Target, an HPt domain-containing protein from unclassified Betaproteobacteria: MIILHCYRSHRMPEAFETVVVPRELETLIPAFLANRGKELDALRAALAAANFTQLREIGHRMKGVGASYGFTRISSIGAQIESAARSLDRVALAGQIEAYAGHLRSVRVVYG

Starting binder, a nanobody (VHH): EVQLVESGGGLVQAGGSLRLSCVASGIIVSLNPLAWYRQPPGNERDWVATIIRSYTNYADSVKGRFTVSRDNAKNTLYLQMNSLEPEDTATYYCWDIDRNIWGQGTLVTVSS

This is the structural model for those sequences.
Amino acid sequence: MIILHCYRSHRMPEAFETVVVPRELETLIPAFLANRGKELDALRAALAAANFTQLREIGHRMKGVGASYGFTRISSIGAQIESAARSLDRVALAGQIEAYAGHLRSVRVVYG
Amino acid sequence: EVQLVESGGGLVQAGGSLRLSCVASGIIVSLNPLAWYRQPPGNERDWVATIIRSYTNYADSVKGRFTVSRDNAKNTLYLQMNSLEPEDTATYYCWDIDRNIWGQGTLVTVSS
């Protein structure tokens, strides 16, 4: 059914990022994604407070959380946040935090 | 209160094997996403392995050599480490993914 939607459209679709998650994890995904929302709020608060130690720690944790659940984009963004926090690069941090927000809005989970 | 206590670390020669334990209290190991991390001397913690229900996942550097498992009766998470290499030298931690709670770690030293 989802495939039929994609085949029927010839316009450029919005950039959705599909993540395939093992079916036995399905009941955990709503809480996982909700926790990512809280994490995004924490990132924004830490940047506003110029708390680079906390930004680095959250970014480091995102790397593992992404790897654990198979969300490789979360791991990638976490690595970039960690790196930018080490270098005190506020512009890069803001960009990556907004990339995270965008990813969380556009991610589509498929169970396999 | 949630506590995670690692043990089983020690000195081992390259090529050897070691089994780490993480005894949990305040959570049920079989119901909670758990992971192993390691912190090499002078470096950040790196993800090693995750177990969520029956799903397991491993860092590429340890695939085929390390196995995560648990004993529900003892409320204990295990990391079986085989074919150890000097680069596996690190303090190993277990981590409650959703609560962001860490154990205090157990040191593994692999001599060449």

Residues are numbered sequentially along each chain, not by an antibody scheme. The site is mostly helical. The binder's CDR2 covers target residues from Pro22 to Leu28 and from Ala67 to Tyr69, while CDR1 and CDR3 also reach target Tyr69. CDR3 and the framework face a basic stretch that includes target Arg56, His60 and Arg61. All structures and binding effects are computed, not measured, and may be mistaken.

## Variant 1: T50E/N100F

Grafting T50E/N100F onto the starting sequence greatly loosens its predicted grip on the target. In the parent, CDR2 Thr50 lies against target Ser68 and hydrogen bonds to it, while CDR3 Asn100 rests on target Arg61. Both replacements are larger, and the variant yields no reliable model of the complex. This pair alone cannot show which change is responsible.

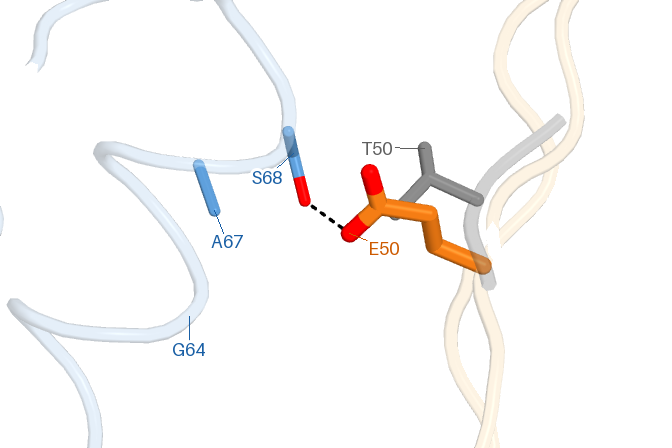
T50E near target Gly64, Ala67 and Ser68, with the old side chain gray, the new one orange and target residues blue. Here and below, any dashes link polar atoms that lie close in one sampled model; a bond that most other predictions lack is treated as absent in the text.

## Variant 2: D98E

Once D98E is introduced, the predicted interaction persists essentially unaltered. CDR3 Asp98 hydrogen bonds to target Tyr69, whereas the longer glutamate only grazes target Ala31, Asn35 and Tyr69. That bond appears dispensable, at least when the acidic charge stays. The change is not retained.

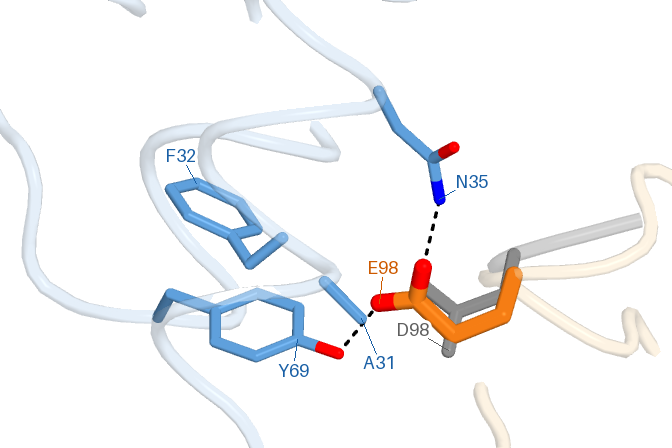
D98E with target Ala31, Phe32, Asn35 and Tyr69.

## Variant 3: N100R

The main point about N100R is that it weakens the modelled interaction. A neutral amide resting on target Arg61 gives way to a positive charge near target Arg36 and Arg61, where repulsion is likely. Binder Asp98 also loses its bond to target Tyr69, although framework Glu44 gains one to target His60. The parent sequence stands.

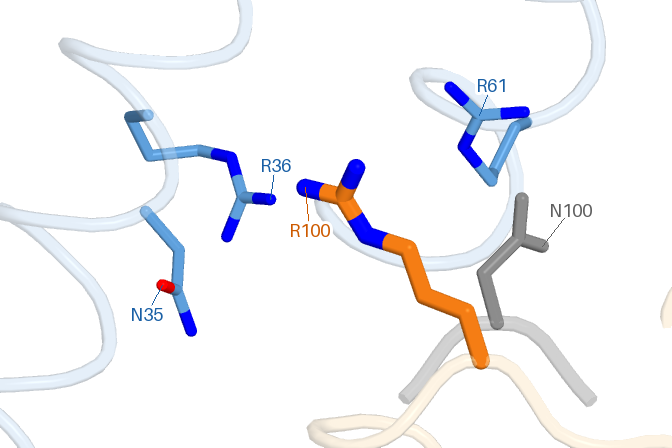
N100R with target Asn35, Arg36 and Arg61.

## Variant 4: S54P

Set against the parent sequence, the S54P variant is predicted to bind far more weakly. CDR2 Ser54 hydrogen bonds to target Glu24, and with proline no dependable binding arrangement emerges. Proline has neither a hydroxyl nor a backbone NH to donate, and its ring may also distort the loop. The serine stays.

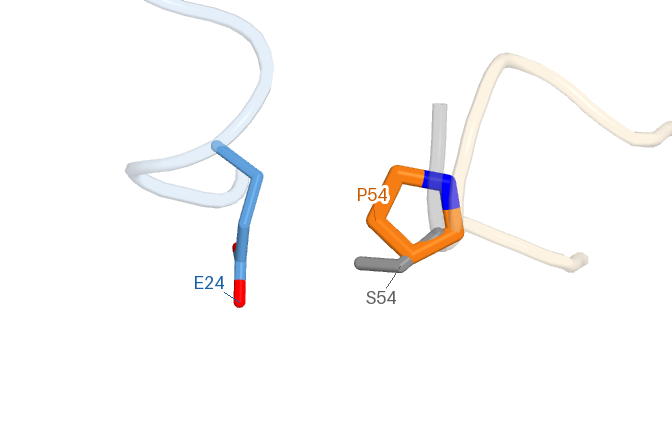
S54P with target Glu24.

## Variant 5: P33E

The P33E change compromises predicted affinity. CDR1 Pro33 sits against target Tyr69, and glutamate replaces this contact with a hydrogen bond. Binder Ile52 and Trp95 gain packing, but binder Glu44 loses its salt bridge to target Arg56, and binder Arg45 and Ser54 lose their bonds to target His60 and Glu24. The longer, charged side chain may shift the whole binder, and it is not kept.

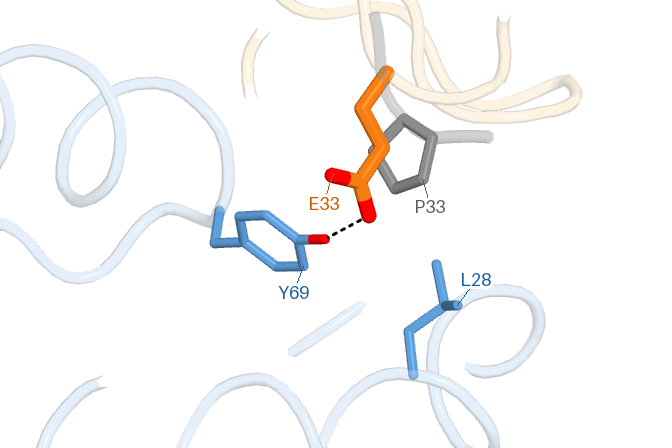
P33E with target Leu28 and Tyr69.

## Variant 6: T50H

T50H in the binder, compared with the parent sequence, produces much looser predicted binding. An imidazole ring replaces the small hydroxyl-bearing side chain that meets target Ser68, and the complex cannot be modelled with confidence. Together with the T50E-containing variant, this suggests little room at position 50. The change is discarded.

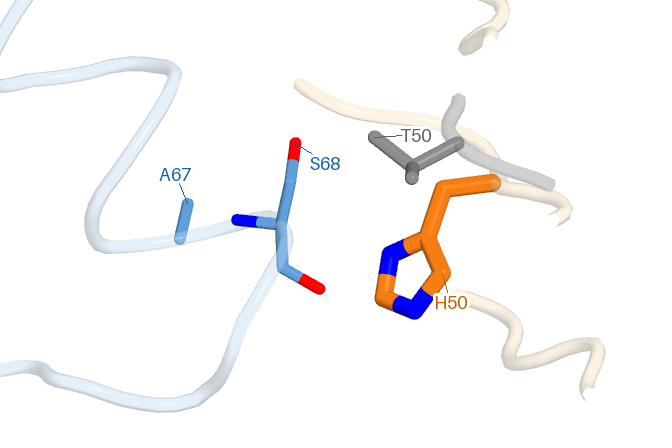
T50H with target Ala67 and Ser68.

## Variant 7: D98Y

Placing D98Y in the parent sequence sharply loosens its computed hold on the target. The hydrogen bond to target Tyr69 disappears, and the new ring only brushes target Asn35. Glutamate gives up the same bond at no evident cost, so the lost negative charge or the added aromatic bulk is a likelier cause. Asp98 remains.

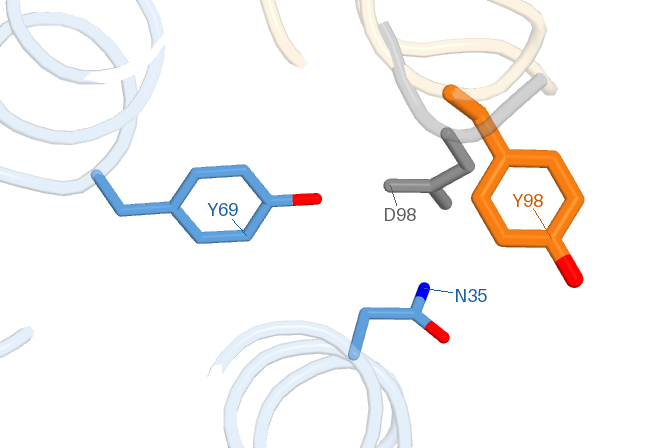
D98Y with target Asn35 and Tyr69.

## Variant 8: N57R

With N57R introduced, the predicted interaction strengthens. Asparagine and arginine at this CDR2 position both hydrogen bond to the backbone of target Ala67, so the contacts do not explain the gain. Arginine's longer, flexible side chain may simply reach the backbone more comfortably. This variant becomes the parent sequence.

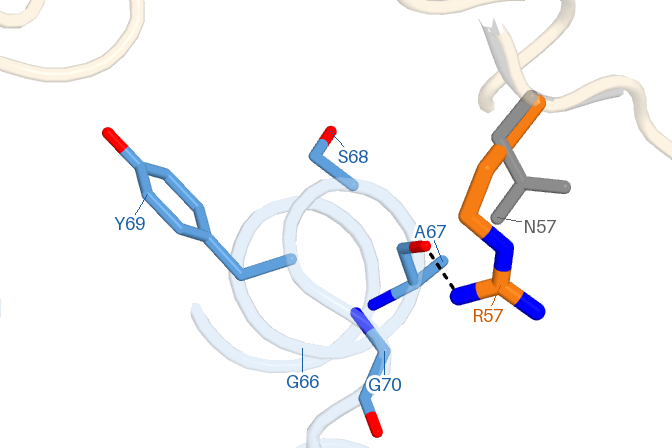
N57R with target Gly66, Ala67, Ser68, Tyr69 and Gly70.

## Variant 9: P33A

The effect of P33A is to strengthen the modelled interaction. In the current parent, Pro33 only skims target Leu28 and Tyr69. Alanine packs against Tyr69, and neighbouring binder Asn32 comes to rest on target Leu28. A small, uncharged residue without proline's backbone restriction may let CDR1 settle closer. The parent sequence now carries P33A/N57R.

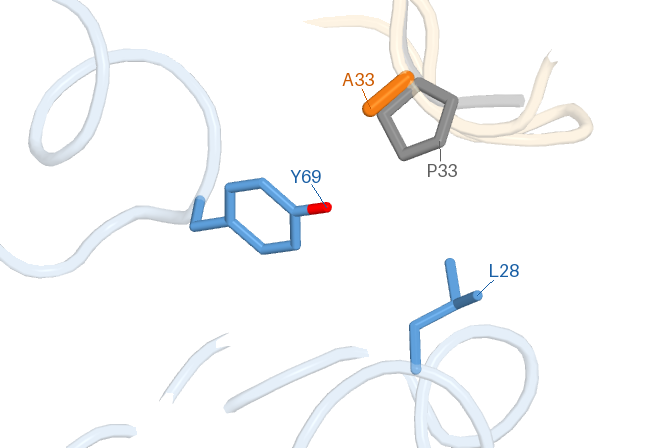
P33A with target Leu28 and Tyr69.

## Variant 10: I97L

Between the I97L variant and the parent sequence, the variant is predicted to bind more weakly. Either side chain at this CDR3 position makes only marginal contact with target Val65, Ser68 and Tyr69. Adjacent binder Asp98 loses its bond to Tyr69, but D98E tolerates that loss, so the cause is unclear. Leucine is not adopted.

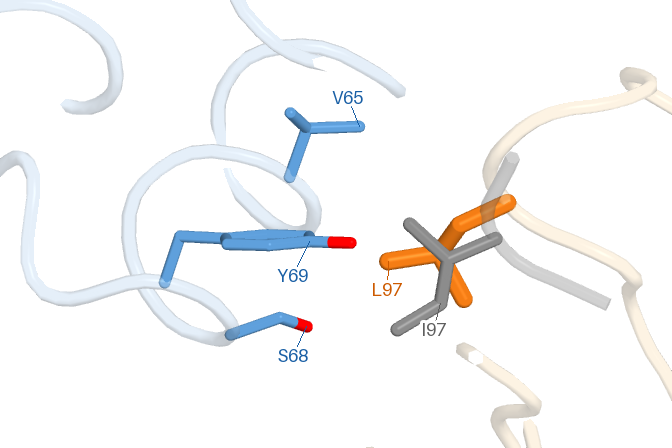
I97L with target Val65, Ser68 and Tyr69.

## Variant 11: D98E/N100R

The D98E/N100R pair lowers predicted affinity. Binder Glu98 trades the bond to target Tyr69 for glancing contacts, binder Arg100 brings its charge close to target Arg61, and binder Trp95 lifts off target Val65. The earlier single changes point to N100R as the probable cause. Neither change is carried forward.

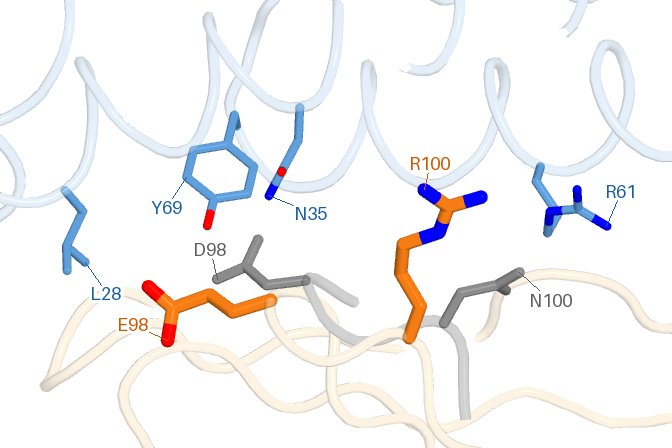
D98E/N100R with target Leu28, Asn35, Arg61 and Tyr69.

## Variant 12: T50P

Relative to the parent sequence, T50P gives looser computed binding. Proline still fits against target Ser68, which binder Ile52 now contacts too, but it cannot form threonine's hydrogen bond. The penalty is milder than with histidine, suggesting that both compactness and the hydroxyl matter. Thr50 is kept.

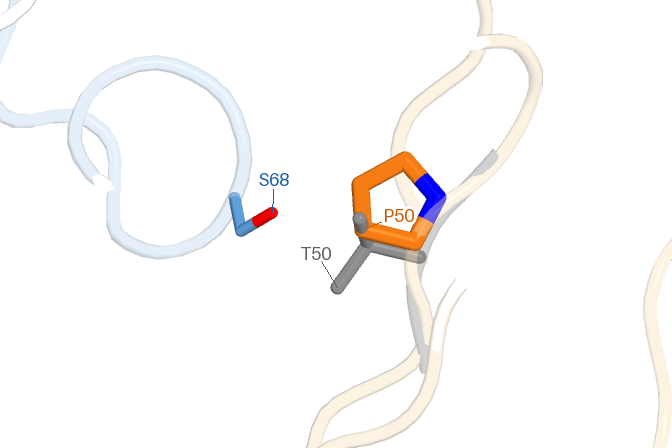
T50P with target Ser68.

## Variant 13: N100F

Grafting N100F alone onto the parent sequence greatly loosens its predicted grip. Phenylalanine lies against target Arg61 as asparagine does, and binder Arg57 gains contact with target Ala67, so the contacts offer no explanation. A large hydrophobic ring may suit these charged surroundings poorly. The change is dropped, and it could have contributed to the result for T50E/N100F.

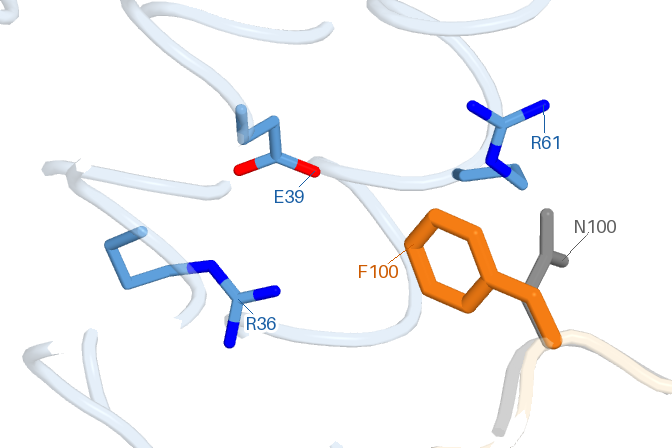
N100F with target Arg36, Glu39 and Arg61.

## Variant 14: V29L/N100R

Once V29L/N100R is introduced, the modelled interaction weakens. CDR1 position 29 has no lasting target contact as either valine or leucine. Binder Arg100 again approaches target Arg36 and Arg61, while binder Trp95 and Asp98 lose their contacts with target Val65 and Tyr69. The result resembles N100R alone, leaving the effect of V29L unresolved. The parent sequence is unchanged.

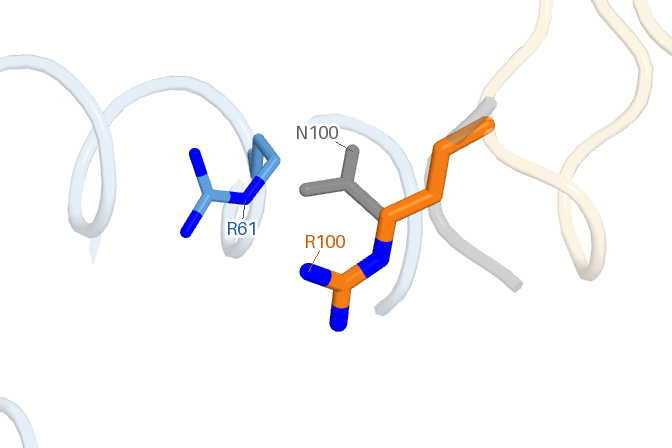
N100R with target Arg61.

## Variant 15: R53N

What R53N does is weaken the predicted interaction substantially. CDR2 Arg53 hydrogen bonds to target Thr27 and the backbone of target Glu24, and lies along target Leu28. Asparagine makes only faint contact with Glu24 and Leu28, and binder Ser54 loses its backbone bond to Glu24. The shorter side chain apparently cannot span this stretch of helix, and arginine stays.

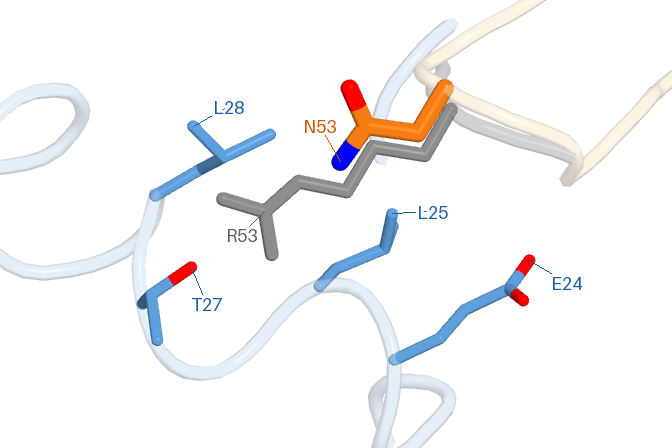
R53N with target Glu24, Leu25, Thr27 and Leu28.

## Variant 16: N100D

Compared with the parent sequence, the N100D variant is expected to bind more weakly. Aspartate keeps the packing against target Arg61 and adds a salt bridge to it, so the contacts alone would suggest a gain. The cost of stripping water from the charges may outweigh the pairing. Asn100 is retained.

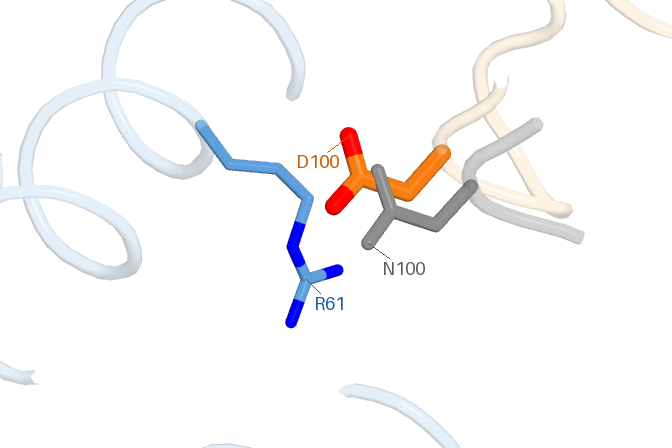
N100D with target Arg61.

## Variant 17: I52Q/I97D

The I52Q/I97D pair boosts predicted affinity. In CDR2, Gln52 preserves isoleucine's packing on target Leu25 and Tyr69, extends it to target Leu28 and hydrogen bonds to Tyr69. In CDR3, the scarcely engaged Ile97 becomes an aspartate that forms a salt bridge with target Arg36 and bonds to target Asn35 through both backbone and side chain.

The framework also gains contacts, with Tyr37 on target Arg61 and Glu44 and Asp46 at target His60. Binder Ala33 leaves target Tyr69, and binder Arg53 and Arg57 lose their bonds to the backbone of target Glu24 and Ala67. Both new side chains find polar partners, but neither is tested alone, so the credit belongs to the pair. Both join the parent sequence.

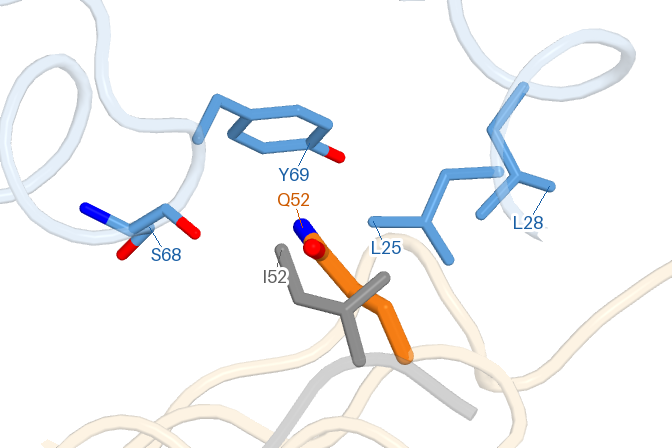
I52Q with target Leu25, Leu28, Ser68 and Tyr69.

## Variant 18: Y55R

Y55R in the binder produces far looser predicted binding than the parent sequence. CDR2 Tyr55 covers the nonpolar target residues Pro22 and Leu25, and with arginine no credible bound structure is obtained. A flexible, charged side chain is probably a poor substitute for an aromatic ring on this patch. The change is not retained.

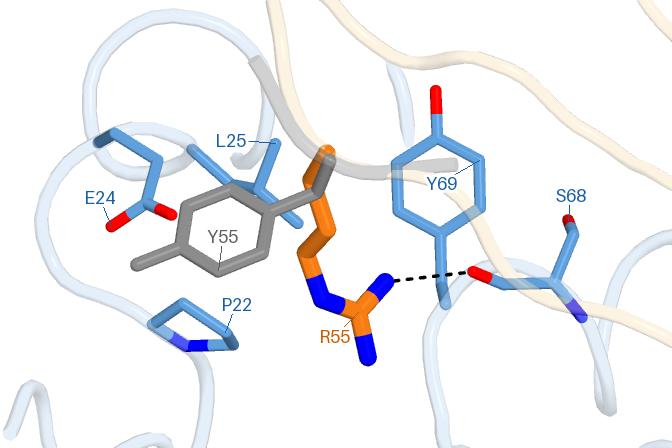
Y55R with target Pro22, Glu24, Leu25, Ser68 and Tyr69.

## Final design and what the predictions favor

The best design carries P33A/I52Q/N57R/I97D. It is predicted to bind far better than the starting sequence, and its interface is modelled with confidence.

Final sequence: EVQLVESGGGLVQAGGSLRLSCVASGIIVSLNALAWYRQPPGNERDWVATIQRSYTRYADSVKGRFTVSRDNAKNTLYLQMNSLEPEDTATYYCWDDDRNIWGQGTLVTVSS

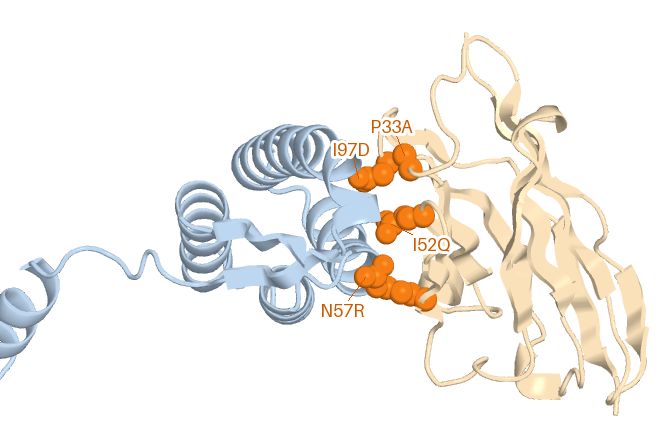
The final complex, with the target pale blue, the binder pale orange and side chains that differ from the start as orange spheres.

The predictions favor a closely fitted CDR2. At the target's Pro22 to Leu28 stretch, they call for a long, hydrogen-bonding Arg53, a donor such as Ser54 for target Glu24, and an aromatic Tyr55 over the nonpolar patch. At target Ser68, they favor the small hydroxyl-bearing Thr50, along with Arg57, which in the final model bonds to the Ser68 backbone. Alanine is preferred at CDR1 position 33.

Binder Gln52 and Asp97 are favored as a pair, supplying polar partners for target Tyr69, Asn35 and Arg36. Position 98 suits an acidic residue, with Asp98 finally bonding to target Asn35, and position 100 does best as neutral asparagine. Binder Tyr37, Glu44 to Trp47, Trp95 and Trp102 complete the interface, largely around target Arg56, His60, Arg61, Ser68 and Arg86, but their importance is untested.

In the binder, the predictions argue against bulk at 50, proline at 50 or 54, a shortened side chain at 53, glutamate at 33, arginine at 55, leucine at 97, aromatic rings at 98 or 100, and either charge at 100. A new hydrogen bond or salt bridge does not by itself ensure better predicted binding.